Interviewer: Our subject is a nanobody aimed at a periplasmic protein from Campylobacterota. The target chain, which may be one domain of the full protein, reads: MKLFATFIFLAFVSFASESSDNLRVQILEKIITEISVNKEIKVWSDNKNILNTLKSHNILNTTDNCEDASIIILQEQNNLLEECSSKTIFVLNYEMLSEIPKSFGALFWKKGRPNIVILKSRIKAQSIQVSNDLKPYLEEKIW
The nanobody we start from reads: DVQLVESGGGLVQPGGSLRLSCAASESILVNTTAAWYRQGPGEQRELVAVIIVNGSINYADSVKGRFTISRDNAKNMVYLLMSNLRPEDTAVYYCNRFYGGPWGQGTQVTVSS

A model of the two together, with the target as the first chain:
């Protein structure tokens, strides 16, 4: 059994636990601000609570439709339109990494703890650069 | 352990300027997203400015147009230039990696007539 890198929770500067999605969004913001893609970063999510929380934090540029996005945060496989399947995709469930071969990583909870997986071969194939802060979450394959 | 040292705070009159500096004992601010935060009396620590690894910059609405974040990767330094300071900017200012830790002692900024 392969251990996944657990996100080490550090003290947040902004206390925002009033939102049920605020911690998840803070982790997503960390991940996305630590990658580089060939386009301006503009984020869409099929999860309305995540999208609204991203808007309220105002750290990342957001869009209301996936066609204008450069990065997609995907909660449900069925919400990925064919027109958007070639975008940079990050998923919120580990099993979706297998269902969506283009997805470059996942954030999911295991035993009450957030876990991050970033697939090394997929970021290489898509020319996605990651910072030193994301290197501990690189994995060679889906387990 | 990594240490963060903030400096450049002080007492200044409204409308004045200060330049804060952030040094790290290791190269933890290089090739990462870095940020400035502040904590006023009895308040929670809040994000002030962030400089993203790709060079993009975002500010809290309360400081837009008055504050400028920058960094020098060769010196492993991050800066916050504060202009047109207001009494509401009074706080202890901290630097860190975005959503990171541990924290330094911070540097006190006091804006008072």
């Amino acid at each position: 059994m392969k251990l996944f890198a657990t996100f080490i929770f550090l003290a947040f500067v902004s206390f925002a636990s009033e939102s049920s999605d605020n911690l998840r969004v803070q982790i997503l913001e960390k991940i996305i601000t630590e990658i580089s893609v060939n386009k301006e970063i503009k984020v869409w999510s099929d999860n309305k609570n995540i999208l609204n929380t991203l808007k309220s934090h105002n750290i990342l540029n957001t869009t209301d439709n996936c066609e204008d996005a450069s990065i997609i945060i995907l909660q449900e496989q069925n919400n990925l339109l064919e027109e958007c399947s070639s975008k940079t995709i990050f998923v919120l469930n580990y099993e979706m990494l297998s269902e969506i071969p283009k997805s470059f990583g996942a954030l999911f909870w295991k035993k009450g703890r957030p876990n991050i997986v970033i697939l090394k071969s997929r970021i290489k194939a898509q020319s996605i650069q990651v910072s030193n802060d994301l290197k501990p979450y690189l994995e060679e394959k889906i387990w | 352990d990594v240490q963060l040292v903030e400096s450049g705070g002080g007492l200044v009159q409204p409308g004045g300027s200060l330049r804060l500096s952030c040094a790290a004992s290791e190269s933890i601010l290089v090739n990462t997203t870095a940020a400035w935060y502040r904590q006023g009396p009895g308040e929670q620590r809040e994000l002030v400015a962030v400089i993203i690894v790709n060079g993009s910059i975002n500010y809290a609405d309360s400081v837009k147009g008055r504050f400028t974040i920058s960094r020098d990767n060769a010196k492993n330094m991050v800066y916050l230039l504060m202009s047109n300071l207001r009494p509401e900017d009074t706080a202890v200012y901290y630097c860190n990696r975005f959503y990171g830790g541990p924290w330094g002692q911070g540097t006190q900024v006091t804006v008072s007539s």
How does it sit?

Designer: Residues are numbered sequentially along each chain, so antibody numbering schemes don't apply. In the model, CDR1 and CDR3 lie against target helices carrying Q26, E29, K30, T33 and E34, while CDR2 reaches the neighbouring loop around target I59. Binder T33 hydrogen-bonds to target T33 and E34, binder N58 holds the backbone of target I59, and R97 forms a salt bridge with target D133. F98 and Y99 pack on the helical residues. The structures are computed, and so is every judgement of whether a mutation helps, hurts or leaves binding alone; nothing here is measured.

Interviewer: The first candidate is T to F at position 32, in CDR1. How would you characterise its predicted effect on binding?

Designer: T32 sits near target E34 and D133, with only marginal contact. Binding is predicted to suffer badly, so the starting design stays the reference. The model finds no reliable placement for this candidate, which leaves no new contacts to read. A likely reason is that phenylalanine puts a large, nonpolar ring where a small, polar side chain sat beside two acids.

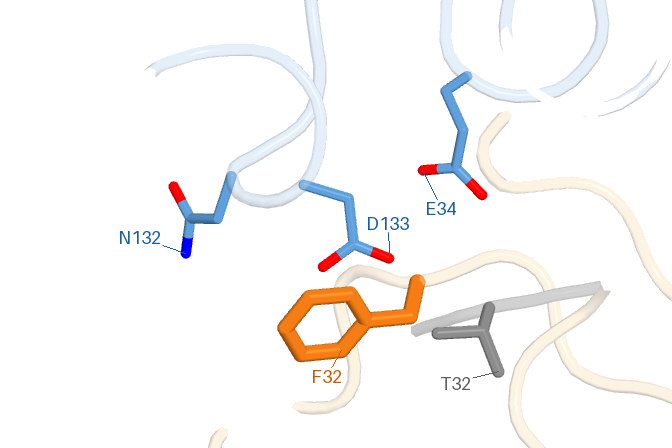
Close-up of T to F at position 32, with the old side chain in gray, the new one in orange and target residues E34, N132 and D133 in blue. Only one of the repeated predictions is pictured each time, with dashes for its possible hydrogen bonds; some don't hold up in repeat predictions, and the text doesn't count them.

Interviewer: Next is V to S at position 30, also in CDR1. Is this candidate worth synthesizing if the goal is tighter predicted binding?

Designer: V30 has no lasting contact with the target. Probably not: predicted binding looks unchanged, and the reference stays. S30 makes no lasting contact either. L47, in the framework, loses its packing on target I59 in this model, yet the prediction hardly moves. The simplest inference is that position 30 lies too far from the target for its polarity to matter much.

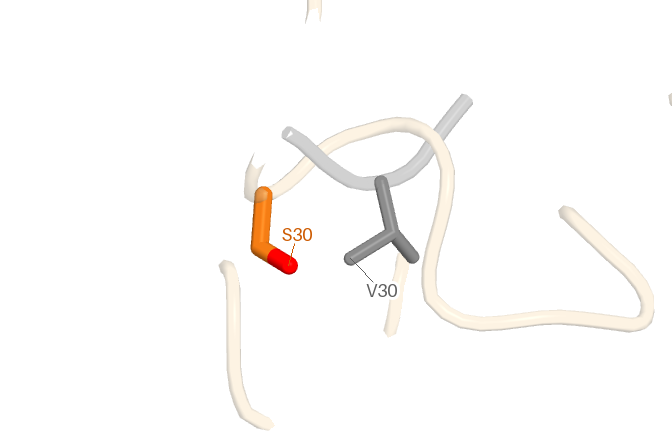
Close-up of V to S at position 30, where no target residue is near enough to be drawn.

Interviewer: In CDR3, take F to L at position 98. How would it change the interaction with the target?

Designer: F98 packs against target E29, T33 and I59, and its backbone hydrogen-bonds to target K30. The mutation is predicted to strengthen the interaction, so L98 is carried forward in the new reference. L98 keeps the backbone bond and the packing on T33 and I59, but gives up E29. Elsewhere, the backbone of binder Y59 gains a hydrogen bond to target N58, while Y99 loses its packing on K30. Perhaps a smaller nonpolar side chain fills this spot well enough without the ring.

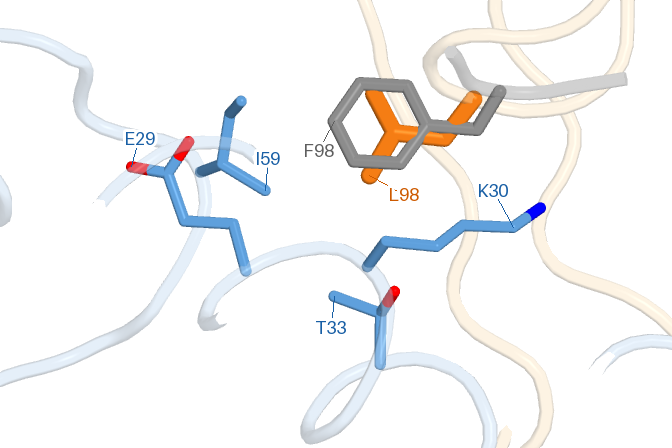
Close-up of F to L at position 98, with target residues E29, K30, T33 and I59.

Interviewer: V to S at position 30 comes up again, now alongside L98. If we introduce it, should we expect the binder to improve?

Designer: V30 still touches nothing steadily. No meaningful change is expected, and the reference stands. S30 has no lasting contact, and this time no other contact shifts. That fits the earlier inference that this side chain is remote from the interface.

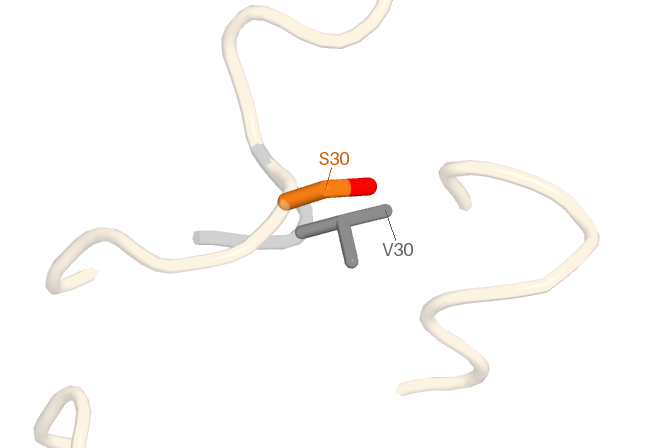
Close-up of V to S at position 30 in the L98 background, again with no target residue near enough to be drawn.

Interviewer: Moving to CDR2, what is your verdict on I to L at position 52: a help, a hindrance, or neither?

Designer: I52 packs against target T33. The prediction calls it a help, and L52 joins L98 in the reference. L52 packs on the same threonine, and the neighbouring V53 gains a backbone-to-backbone hydrogen bond with it. Leucine has the same size and greasiness as isoleucine but a different shape, which may let the loop settle a little differently.

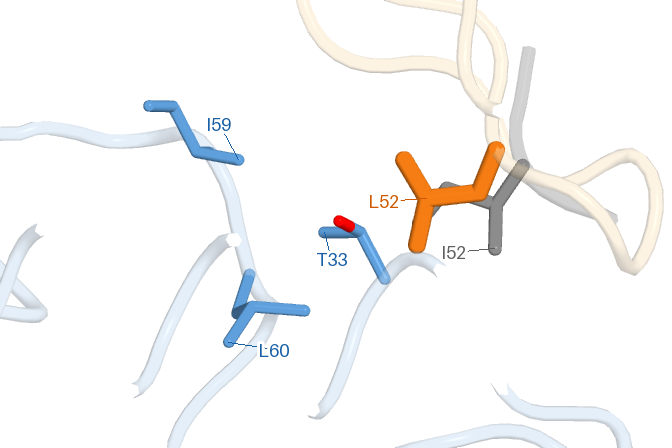
Close-up of I to L at position 52, with target residues T33, I59 and L60.

Interviewer: Back in CDR1, characterise the predicted effect of T to R at position 33.

Designer: Binder T33 is busy: it packs on target T33, hydrogen-bonds to that residue's backbone, and bonds to target E34 through both side chain and backbone. Binding is predicted to suffer heavily, and the reference is kept. No dependable pose emerges. Arginine's positive charge might seem welcome near E34, but it is much larger than threonine, and the likeliest problem is lack of room.

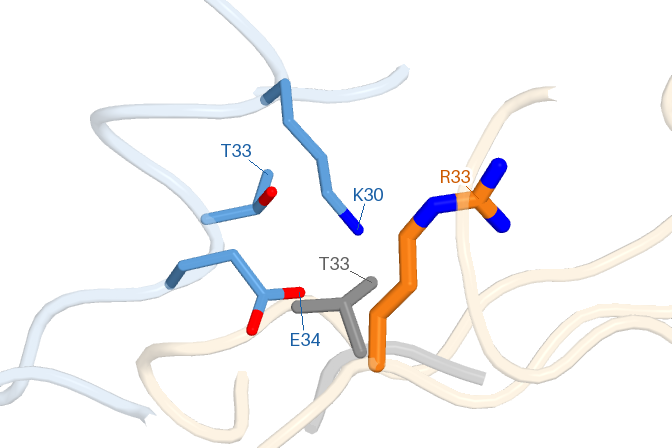
Close-up of T to R at position 33, laid onto the earlier design's pose, with target residues K30, T33 and E34.

Interviewer: And Y to L at position 99, in CDR3? Would you synthesize it in pursuit of tighter predicted binding?

Designer: In the current reference, Y99 packs on target F12 and Q26 and hydrogen-bonds to E29. No, it probably binds much worse, so the reference holds. The model can't place the candidate with confidence. Leucine keeps some greasy bulk but has neither the aromatic ring nor the hydroxyl, so it can't replace the side-chain bond to E29.

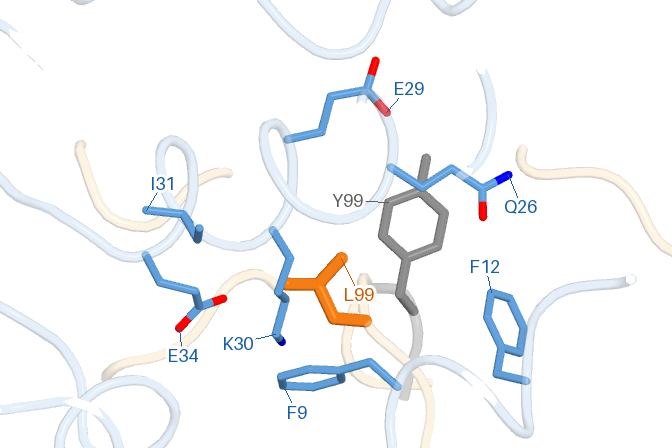
Close-up of Y to L at position 99, laid onto the earlier design's pose, with target residues F9, F12, Q26, E29, K30, I31 and E34.

Interviewer: How would L to F at position 29, in CDR1, change the interaction?

Designer: L29 has no steady contact with the target. The mutation is predicted to weaken binding, and the reference is retained. F29 doesn't touch the target either, but its neighbours change: T32 loses a hydrogen bond to target D133, and binder T33 loses its bond to the backbone of target T33 and its own backbone bond to E34. V53 gains packing on target T33. The bulkier ring may be disturbing CDR1 indirectly.

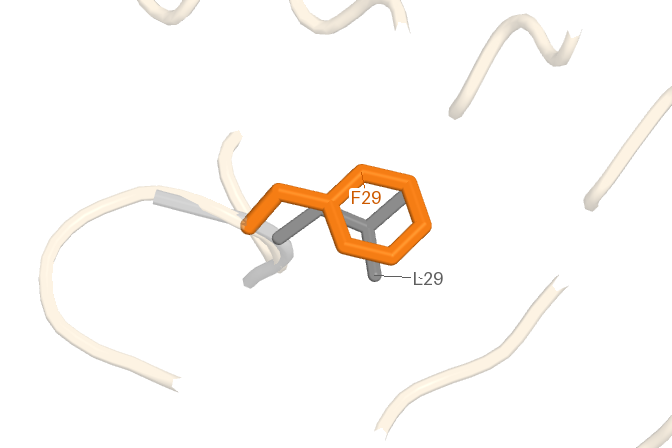
Close-up of L to F at position 29, with no target residue near enough to be drawn.

Interviewer: Position 52 again, this time L to P. Should we expect improvement?

Designer: L52 packs on target T33. No, a decline is expected, and L52 stays in the reference. P52 still packs on T33, and S56 even gains hydrogen bonds to target E40 and N61. The contacts alone don't explain the predicted loss.

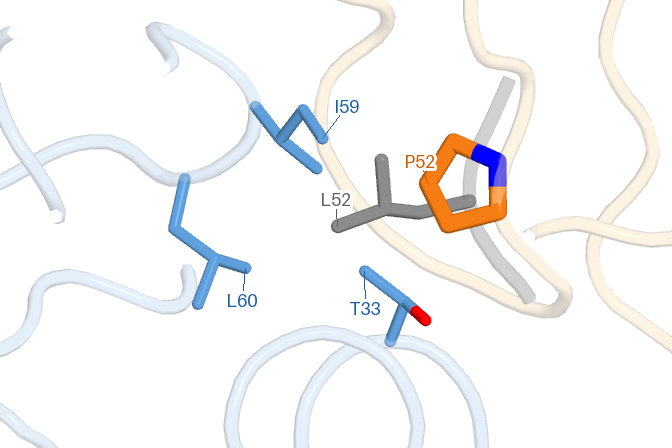
Close-up of L to P at position 52, with target residues T33, I59 and L60.

Interviewer: What about N to D at position 31, in CDR1: a help, a hindrance, or neither?

Designer: N31 lies near target E34, S131 and N132, with only slight contact. A help, according to the prediction, so D31 joins L98 and L52 in the reference. D31 has the same faint contacts as before. They don't explain the gain, and a negative charge near E34 is not an obvious advantage.

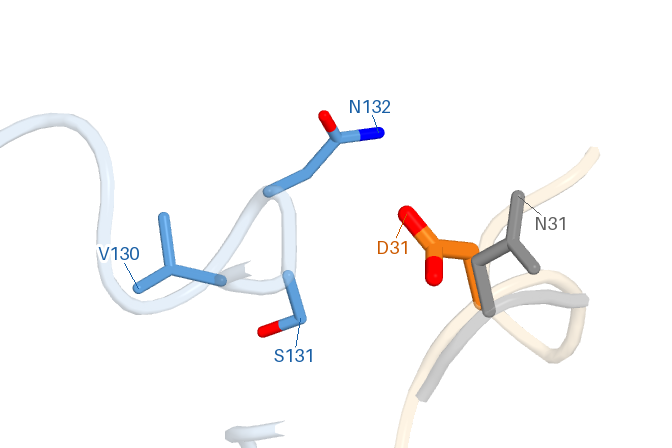
Close-up of N to D at position 31, with target residues V130, S131 and N132.

Interviewer: In CDR2, characterise N to T at position 58.

Designer: Binder N58 hydrogen-bonds to the backbone of target I59 and packs on that residue. Binding is predicted to suffer severely; the reference stays. The whole pose shifts, and T58 now packs on target L23 and bonds to Q26. Binder T33 loses a hydrogen bond to target T33, V50 its packing on I59, and N54 its packing on S36. Threonine is polar but shorter and has no amide, so it may be unable to replace asparagine's hold on the loop.

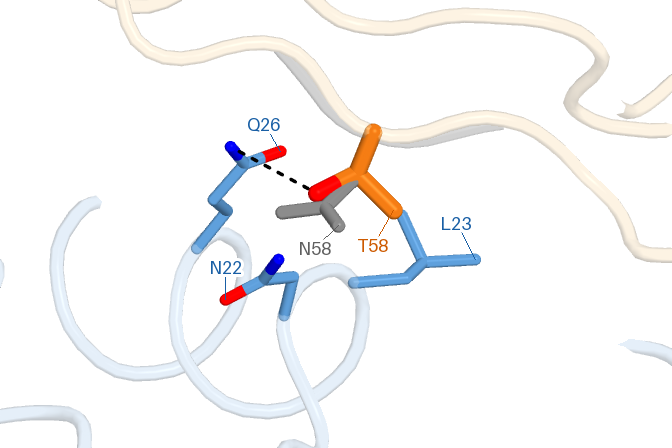
Close-up of N to T at position 58, with the old binder laid onto the new pose and target residues N22, L23 and Q26.

Interviewer: Same position, N to H. Is that one worth making if we want tighter predicted binding?

Designer: The asparagine being replaced has the same bond and packing at target I59. No, it probably binds far worse, and N58 remains. H58 still packs on I59, but its hydrogen bond moves to the backbone of target N58. T32 loses its bonds to target E34 and D133, and V50 its packing on I59. Histidine is polar too, but its larger ring may not fit where asparagine does.

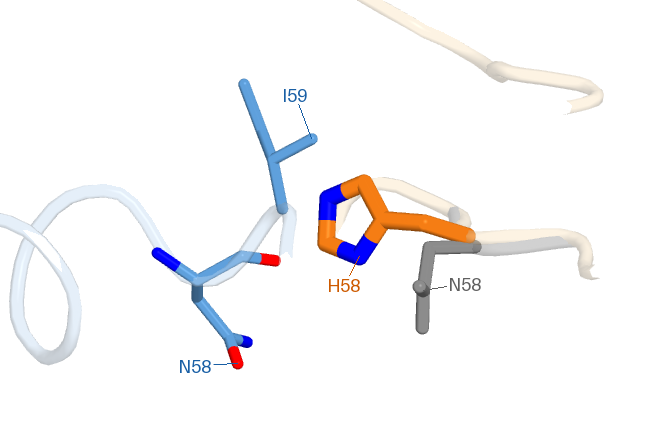
Close-up of N to H at position 58, with the old binder laid onto the new pose and target residues N58 and I59.

Interviewer: And N to V there? How would that change things?

Designer: Again, the bond to the backbone of I59 and the packing on that residue are at stake. The interaction is predicted to weaken greatly, leaving the reference as it was. V58 keeps the packing, but its side chain can't hydrogen-bond. Binder T33 loses a bond to target T33, V53 its backbone bond to the same residue, and V50 its packing on I59. Greasy contact alone seems insufficient here.

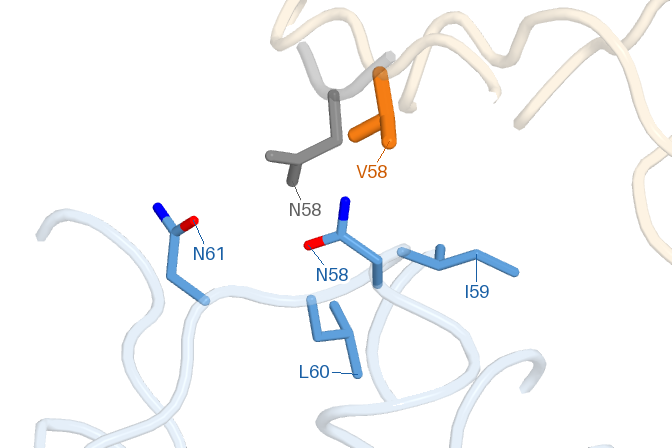
Close-up of N to V at position 58, with target residues N58, I59, L60 and N61.

Interviewer: Returning to position 99, should we expect Y to N to improve the binder?

Designer: Y99 now packs on target F15 and Q26 and still hydrogen-bonds to E29. No, a steep decline is expected, and Y99 stays. No trustworthy pose appears. Asparagine can hydrogen-bond, but it is small and lacks the ring. Alongside the leucine result, this suggests that tyrosine's combination of aromatic bulk and polar tip matters.

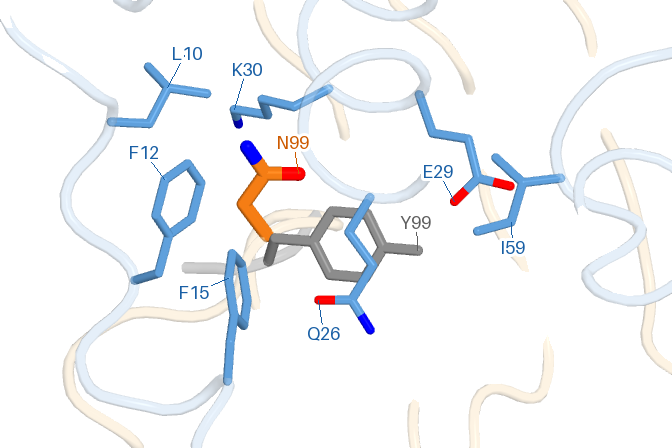
Close-up of Y to N at position 99, laid onto the earlier design's pose, with target residues L10, F12, F15, Q26, E29, K30 and I59.

Interviewer: Your verdict on R to N at position 97, in CDR3: a help, a hindrance, or neither?

Designer: R97 forms the salt bridge with target D133. A hindrance, by the prediction, so the reference keeps its arginine. N97 still reaches D133, but through a hydrogen bond without the opposite charge. Binder T33 loses its bonds to target T33, and V50 its packing on I59, while V53 gains packing on T33 and I35. Losing the charge pairing is a plausible cause.

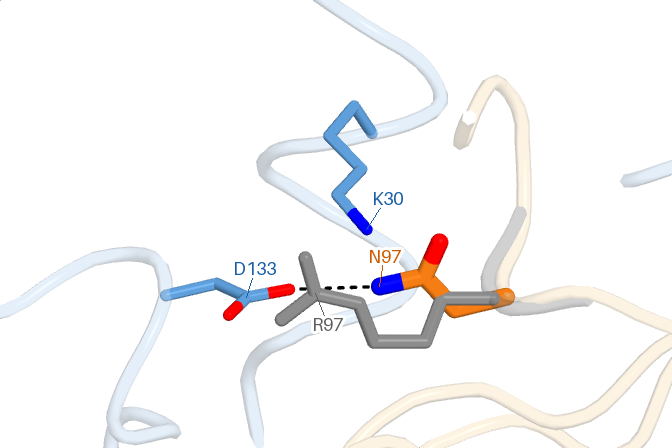
Close-up of R to N at position 97, with target residues K30 and D133.

Interviewer: So where does the design end up?

Designer: The best candidate is the reference carrying L98, L52 and D31, predicted to bind far better than the starting design. Its sequence is: DVQLVESGGGLVQPGGSLRLSCAASESILVDTTAAWYRQGPGEQRELVAVILVNGSINYADSVKGRFTISRDNAKNMVYLLMSNLRPEDTAVYYCNRLYGGPWGQGTQVTVSS

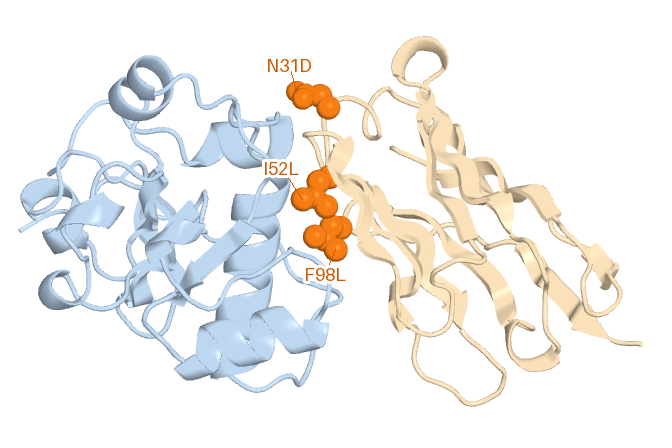
The whole final complex, with the target in pale blue, the binder in pale orange and the side chains that differ from the start as orange spheres.

Interviewer: What does this target want from a binder?

Designer: The predictions favor a small, polar CDR1 tip: threonine at 33, bonded to target T33 and E34, and threonine at 32, near E34 and D133. Arginine at 33 and phenylalanine at 32 both look too big. Aspartate at 31 is favored over asparagine, for reasons the contacts don't show.

In CDR2, they favor asparagine at 58, which both bonds to the backbone of target I59 and packs on it; threonine, histidine and valine all fall well short. Leucine at 52 is preferred over isoleucine and proline against target T33.

In CDR3, they favor arginine at 97 to pair with D133, leucine rather than phenylalanine at 98 against T33 and I59, and tyrosine at 99, where neither leucine nor asparagine substitutes. Avoid extra bulk at 29, even though it sits off the interface. Position 30 tolerates serine but gains nothing from it. Whether any of this holds in a real binding experiment remains unknown.